# Fitting a minibinder to an ABM domain-containing protein

The surface this 80-residue minibinder covers on its target, an ABM domain-containing protein, is made of helices and adjoining loops. It combines hydrophobic and aromatic side chains with several charged ones.

Target sequence: MEAGTVVPSALPYVAWASATFAAIPADQWEDVYASMQALKAHVQEYPGCQKLEAFVEVGAAGAVHVHCYTVWDTPEQLEAFLERGYTFERMLKGVANLTAEPTRLMEKVF

Starting binder: GISERERQELIAAARRGVEAVREDKQTAGFIKFLIGAAEDPPLMADMAEYFLRVYAAPGQPNYEKLADLRPALERFLRLV

The predicted pose of the binder on its target:
Amino acid sequence: MEAGTVVPSALPYVAWASATFAAIPADQWEDVYASMQALKAHVQEYPGCQKLEAFVEVGAAGAVHVHCYTVWDTPEQLEAFLERGYTFERMLKGVANLTAEPTRLMEKVF
Amino acid sequence: GISERERQELIAAARRGVEAVREDKQTAGFIKFLIGAAEDPPLMADMAEYFLRVYAAPGQPNYEKLADLRPALERFLRLV
Repeated sequence: MEAGTVVPSALPYVAWASATFAAIPADQWEDVYASMQALKAHVQEYPGCQKLEAFVEVGAAGAVHVHCYTVWDTPEQLEAFLERGYTFERMLKGVANLTAEPTRLMEKVF
Repeated sequence: GISERERQELIAAARRGVEAVREDKQTAGFIKFLIGAAEDPPLMADMAEYFLRVYAAPGQPNYEKLADLRPALERFLRLV
């Protein structure tokens, strides 16, 4: 009868974030880099966006692993942005051959 | 919404735009984003509005090179 309910703790948050990861072939990185700089300027004008930052590390065989984070005032603004279709897979389709992981959602707690 | 023919005409104009501005990797890269967004009109509309304001406005370096793409994007925005 007593169904144990495990509810993840809702931590206080100060912002919401997304994280997106992609592996870019080394010979396509220069084009992706330029395109992502243009994308950053566009995304940072979106309602509620605090910032977009991208970090890279060079992996095996010289592949460039891109970690892109966006930070938002509210989860509703992040959700609206993501529902509009802003994902690496969709946006970078015309720029590079890439392998991307699903976008992850996170709470910024401090 | 736009027809498949209208969508393909817009993509073709965008591809010509990429070639026209090929020396400006950021501008060319943004046009490639527009091409990638073409199957999703709401996304493409957001990006087209930004592109027209920031990259294709009078006085911008590529204004004349984008003479073909600018009106195509403006027509698209009127249809959606």

At the start, binder helix 2 sets F30 against target A38 and H42, and F33 against target S35, L39, M91 and L92. Helix 3 places M47 on target Y86 and M91, and Y50 along target A41, H42 and E45.

All structures and binding outcomes here are computational estimates, and none has been measured. Each design changes the current lead, initially the starting binder.

## Design 1: G29A/M47D

The G29A/M47D variant is predicted to bind the target worse than the starting binder. In helix 2, A29 packs against target A34 and S35. In helix 3, D47 gives up methionine's contact with target M91 and hydrogen bonds to target H42, Y46 and Y86. Those bonds may not repay the cost of burying a charge, though either change could be responsible.

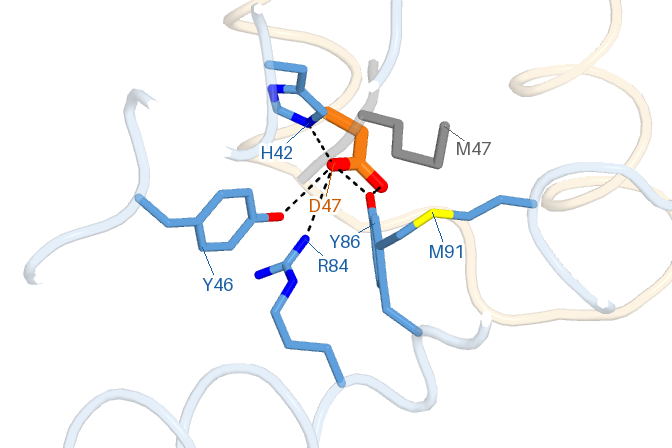
M47D beside target H42, Y46, Y86 and M91, with the old side chain gray, the new one orange and target residues blue. Throughout, dashed lines are the polar contacts of just the one model drawn; the text goes by what most predictions agree on, which may be fewer bonds.

## Design 2: P41K/M47E

Relative to the current lead, P41K/M47E makes a better predicted binder. The loop proline has no steady partner, whereas K41 hydrogen bonds to the backbone of target R84 and touches G85. E47 leaves target M91 but keeps packing against Y86 and adds a hydrogen bond to it. The credit cannot be divided, and both changes carry forward.

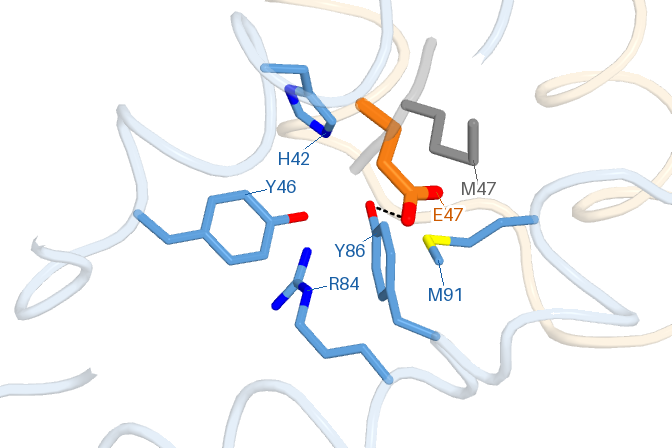
M47E with target H42, Y46, R84, Y86 and M91.

## Design 3: Y50H

Against the current lead, Y50H likely loses on predicted binding. Histidine stays against target A41 and H42, but hydrogen bonds to E45 instead of the H42 backbone. The shorter side chain probably cannot reach where the tyrosine hydroxyl does.

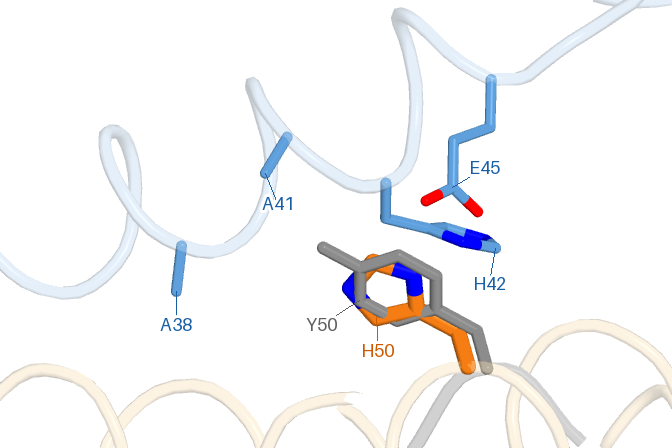
Y50H with target A38, A41, H42 and E45.

## Design 4: Y50F

The Y50F variant is predicted to bind far worse. The ring still lies on target H42 and E45, but the backbone hydrogen bond and A41 contact disappear, as does binder Q26's bond to target Q37. Since only a hydroxyl is removed, that group looks important.

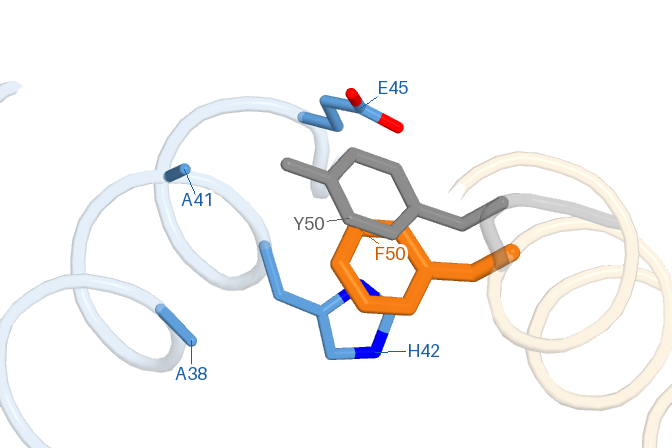
Y50F beside target A41, H42 and E45.

## Design 5: F30Y/D40L

Relative to the current lead, F30Y/D40L is expected to make a far poorer binder. In helix 2, F30 normally rests on target A38, L39 and H42, while D40 forms a salt bridge with target K93. Leucine cannot keep that bridge, a plausible cost, but the variant has no reliable pose to check.

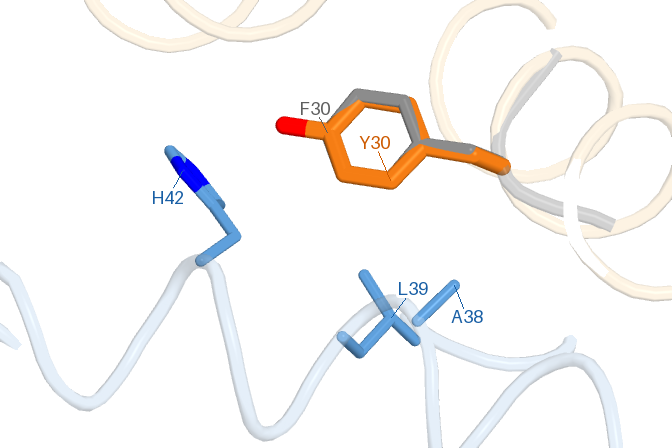
F30Y laid onto the earlier design's pose, near target A38, L39 and H42.

## Design 6: G29E/K41Q

Against the current lead, G29E/K41Q likely loses heavily on computed binding. Glutamate adds bulk and charge where G29 only grazes target S35, and glutamine removes the loop lysine's charge near target R84 and G85. No dependable complex emerges, so the cause stays open.

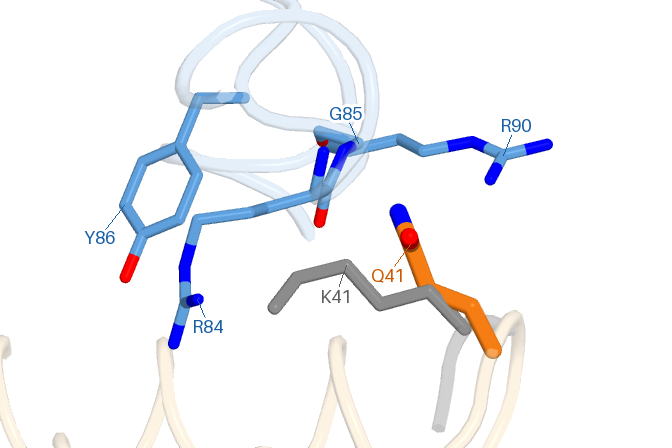
K41Q overlaid on the earlier design's pose, with target R84, G85, Y86 and R90.

## Design 7: F30Y

The F30Y variant is predicted to bind about as well as the current lead, which stays in place. Y30 keeps the packing against target A38, L39 and H42 and hydrogen bonds to H42, while binder Y50 loses its bond to that residue's backbone. The tie suggests that design 5 suffers from D40L, alone or in combination.

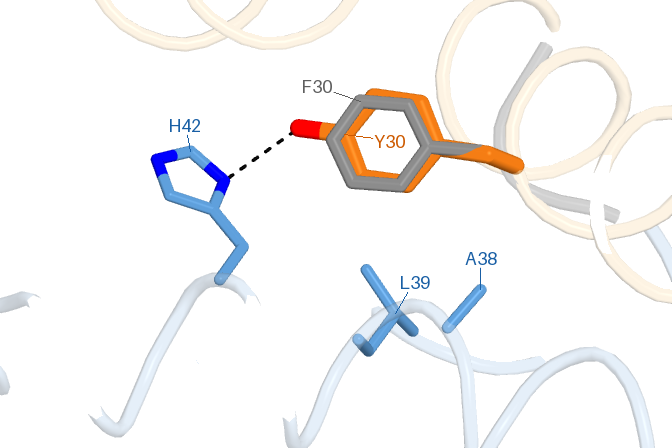
F30Y with target A38, L39 and H42.

## Design 8: G29A/E47D

Relative to the current lead, G29A/E47D makes a far poorer binder in the prediction. A29 touches target S35. The shorter D47 hydrogen bonds to target H42 and Y86 and pairs with R84, but stops packing against Y86. Binder F30 also loses target A38. Lost packing may outweigh the polar gains, though neither change is isolated.

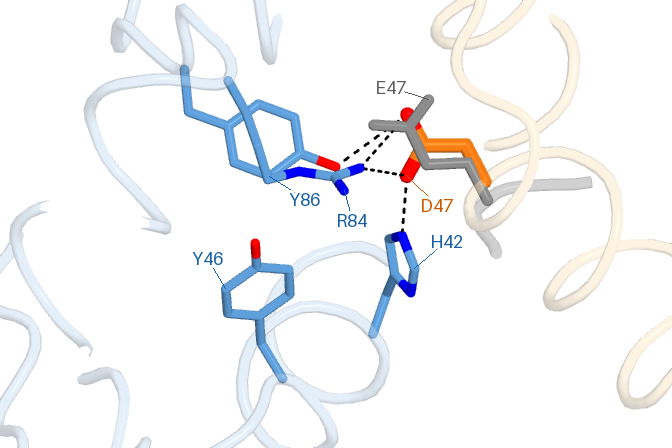
E47D among target H42, Y46, R84 and Y86.

## Design 9: F30Y/Y50H

Against the current lead, F30Y/Y50H likely loses on modelled binding. Y30 preserves phenylalanine's packing, while H50 again trades the target H42 backbone bond for one to E45. Given how each change fares alone, histidine is the likelier cause.

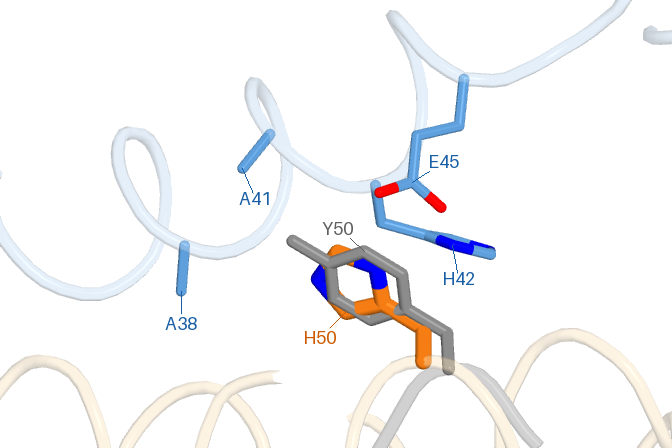
Y50H near target A38, A41, H42 and E45.

## Design 10: D40E/K41E

The D40E/K41E variant is expected to bind worse. E40 still touches target K93 but loses the salt bridge. E41 pairs with target R90, abandoning lysine's contacts with R84 and G85. Extra negative charge is apparently not enough, even beside this basic patch.

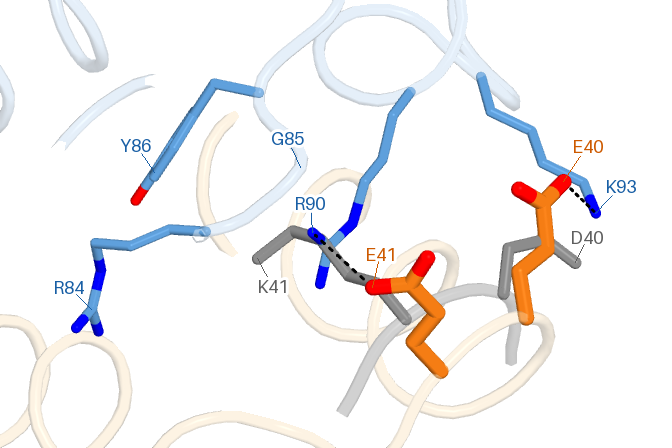
D40E/K41E with target R84, G85, R90 and K93.

## Design 11: A37R

Relative to the current lead, A37R makes a better predicted binder. Alanine at this helix 2 position has no lasting contact, but arginine reaches target Y86 and hydrogen bonds to the R84 backbone. These gains seem to outweigh the nearby positive charge of target R84 and binder D40's lost packing against target K93. A37R carries forward.

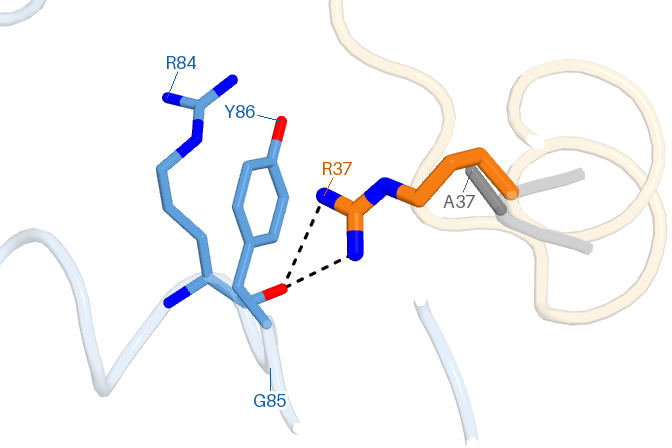
A37R with target R84, G85 and Y86.

## Design 12: Y50H

Against the current lead, now carrying R37, Y50H likely loses on predicted binding. Histidine touches target H42 and bonds to E45, but once more misses the H42 backbone. The preference for tyrosine appears to survive the change in helix 2.

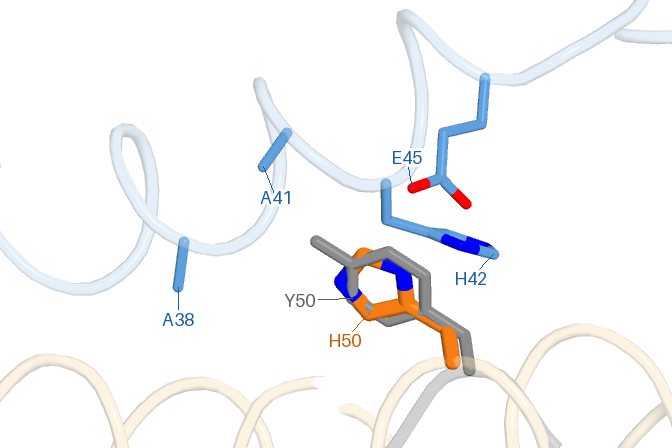
Y50H alongside target A41, H42 and E45.

## Design 13: E47Q/Y50H

The E47Q/Y50H variant is predicted to bind far worse. Neutral Q47 keeps its contacts with target Y86 but lacks the salt bridge that E47 makes to target R84 in this lead. H50 loses the backbone bond, and binder R37 comes off target Y86. The drop exceeds that for Y50H alone, suggesting that the charge at position 47 matters.

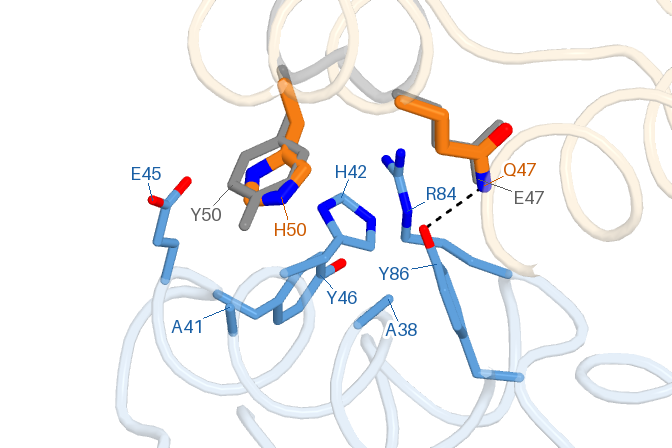
E47Q/Y50H with target H42, E45, R84 and Y86.

## Design 14: Y55W

Relative to the current lead, Y55W is expected to make a much poorer binder. Y55, in helix 3, only brushes target A38, and the variant cannot be placed reliably. The contacts do not explain so large a loss.

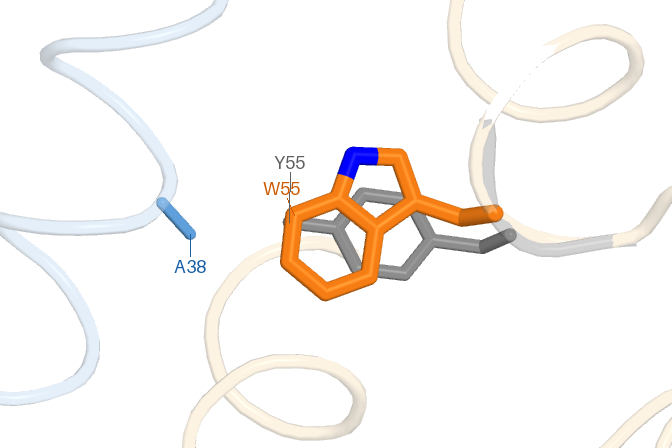
Y55W laid onto the earlier design's pose, beside target A38.

## Design 15: R37M

Against the current lead, R37M likely loses on computed binding. Methionine settles against target R90, giving up Y86 and the R84 backbone bond, and binder K41 now sits near the like charge of target R90. Length without a hydrogen bond donor seems insufficient here.

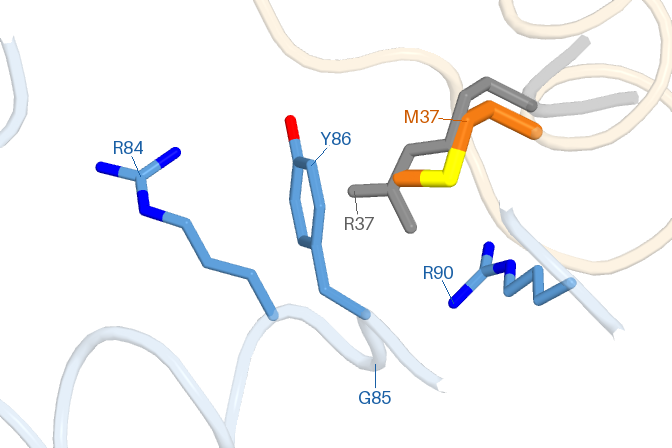
R37M with target R84, G85, Y86 and R90.

## Design 16: F30S/K32W

The F30S/K32W variant is predicted to bind far worse. Serine removes the ring covering target A38, L39 and H42, while bulky tryptophan replaces the helix 2 lysine lying on target V95. Either could be disruptive, and there is no trustworthy pose to distinguish them.

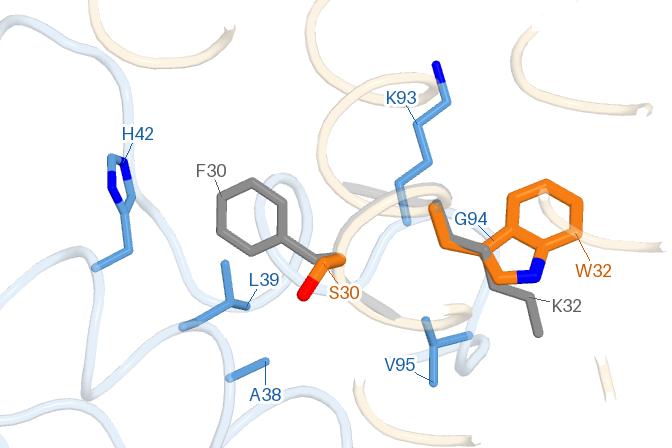
F30S/K32W overlaid on the earlier design's pose, with target A38, L39, H42 and V95.

## Design 17: Y50V

Relative to the current lead, Y50V makes a far poorer predicted binder. Its placement is uncertain, but valine has neither the ring that covers target H42 and E45 nor a hydroxyl for the backbone bond. Its branched shape may also suit the helix less well.

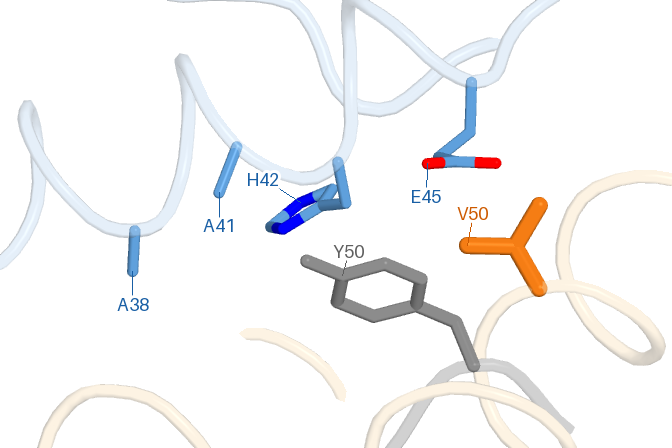
Y50V with target A38, A41, H42 and E45.

## Design 18: R37N

Against the current lead, R37N likely loses by a wide margin on modelled binding. Asparagine packs against and bonds to target R90 instead of reaching R84 and Y86. Binder M44 and E47 also lose their contacts with target R84, and E47 its packing against target Y86, so the change appears to unsettle the surrounding network.

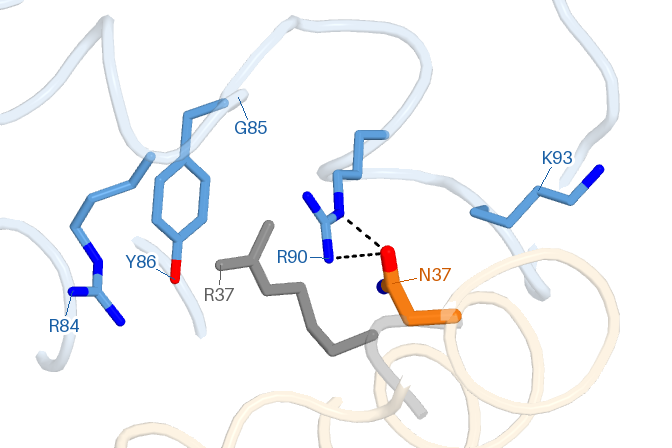
R37N with target R84, Y86, R90 and K93.

## What this target wants from a binder

The best overall is design 11, which carries A37R/P41K/M47E. It has a confidently modelled interface and is predicted to bind far better than the start.

Final binder: GISERERQELIAAARRGVEAVREDKQTAGFIKFLIGRAEDKPLMADEAEYFLRVYAAPGQPNYEKLADLRPALERFLRLV

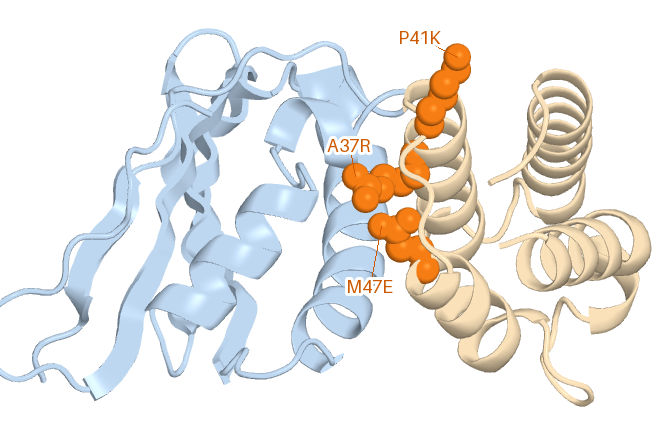
The final complex, with the target pale blue, the binder pale orange and side chains that differ from the start as orange spheres.

The predictions favor an aromatic core, with binder F30 and F33 together covering target A38, L39, H42, Y86 and M91. Position 30 tolerates tyrosine. Position 50 prefers it to every replacement tried, probably because it combines ring packing with a bond to the target H42 backbone.

Around target R84 and Y86, they favor long, charged side chains: arginine at binder position 37 and glutamate at 47. The case for binder K41 is less clear, since it arrives with E47 and is not a steady contact in the final model. Salt bridges complete the interface, joining binder K25 to target D31, binder E39 to target K93, binder D40 to target R90 and K93, binder D46 to target R84, and binder R53 to target E45.

The predictions argue against methionine or asparagine at binder position 37 and tryptophan at 55. Replacing binder G29 or D40, shrinking F30, enlarging K32, and shortening or neutralizing E47 also look risky, although that evidence comes only from paired changes.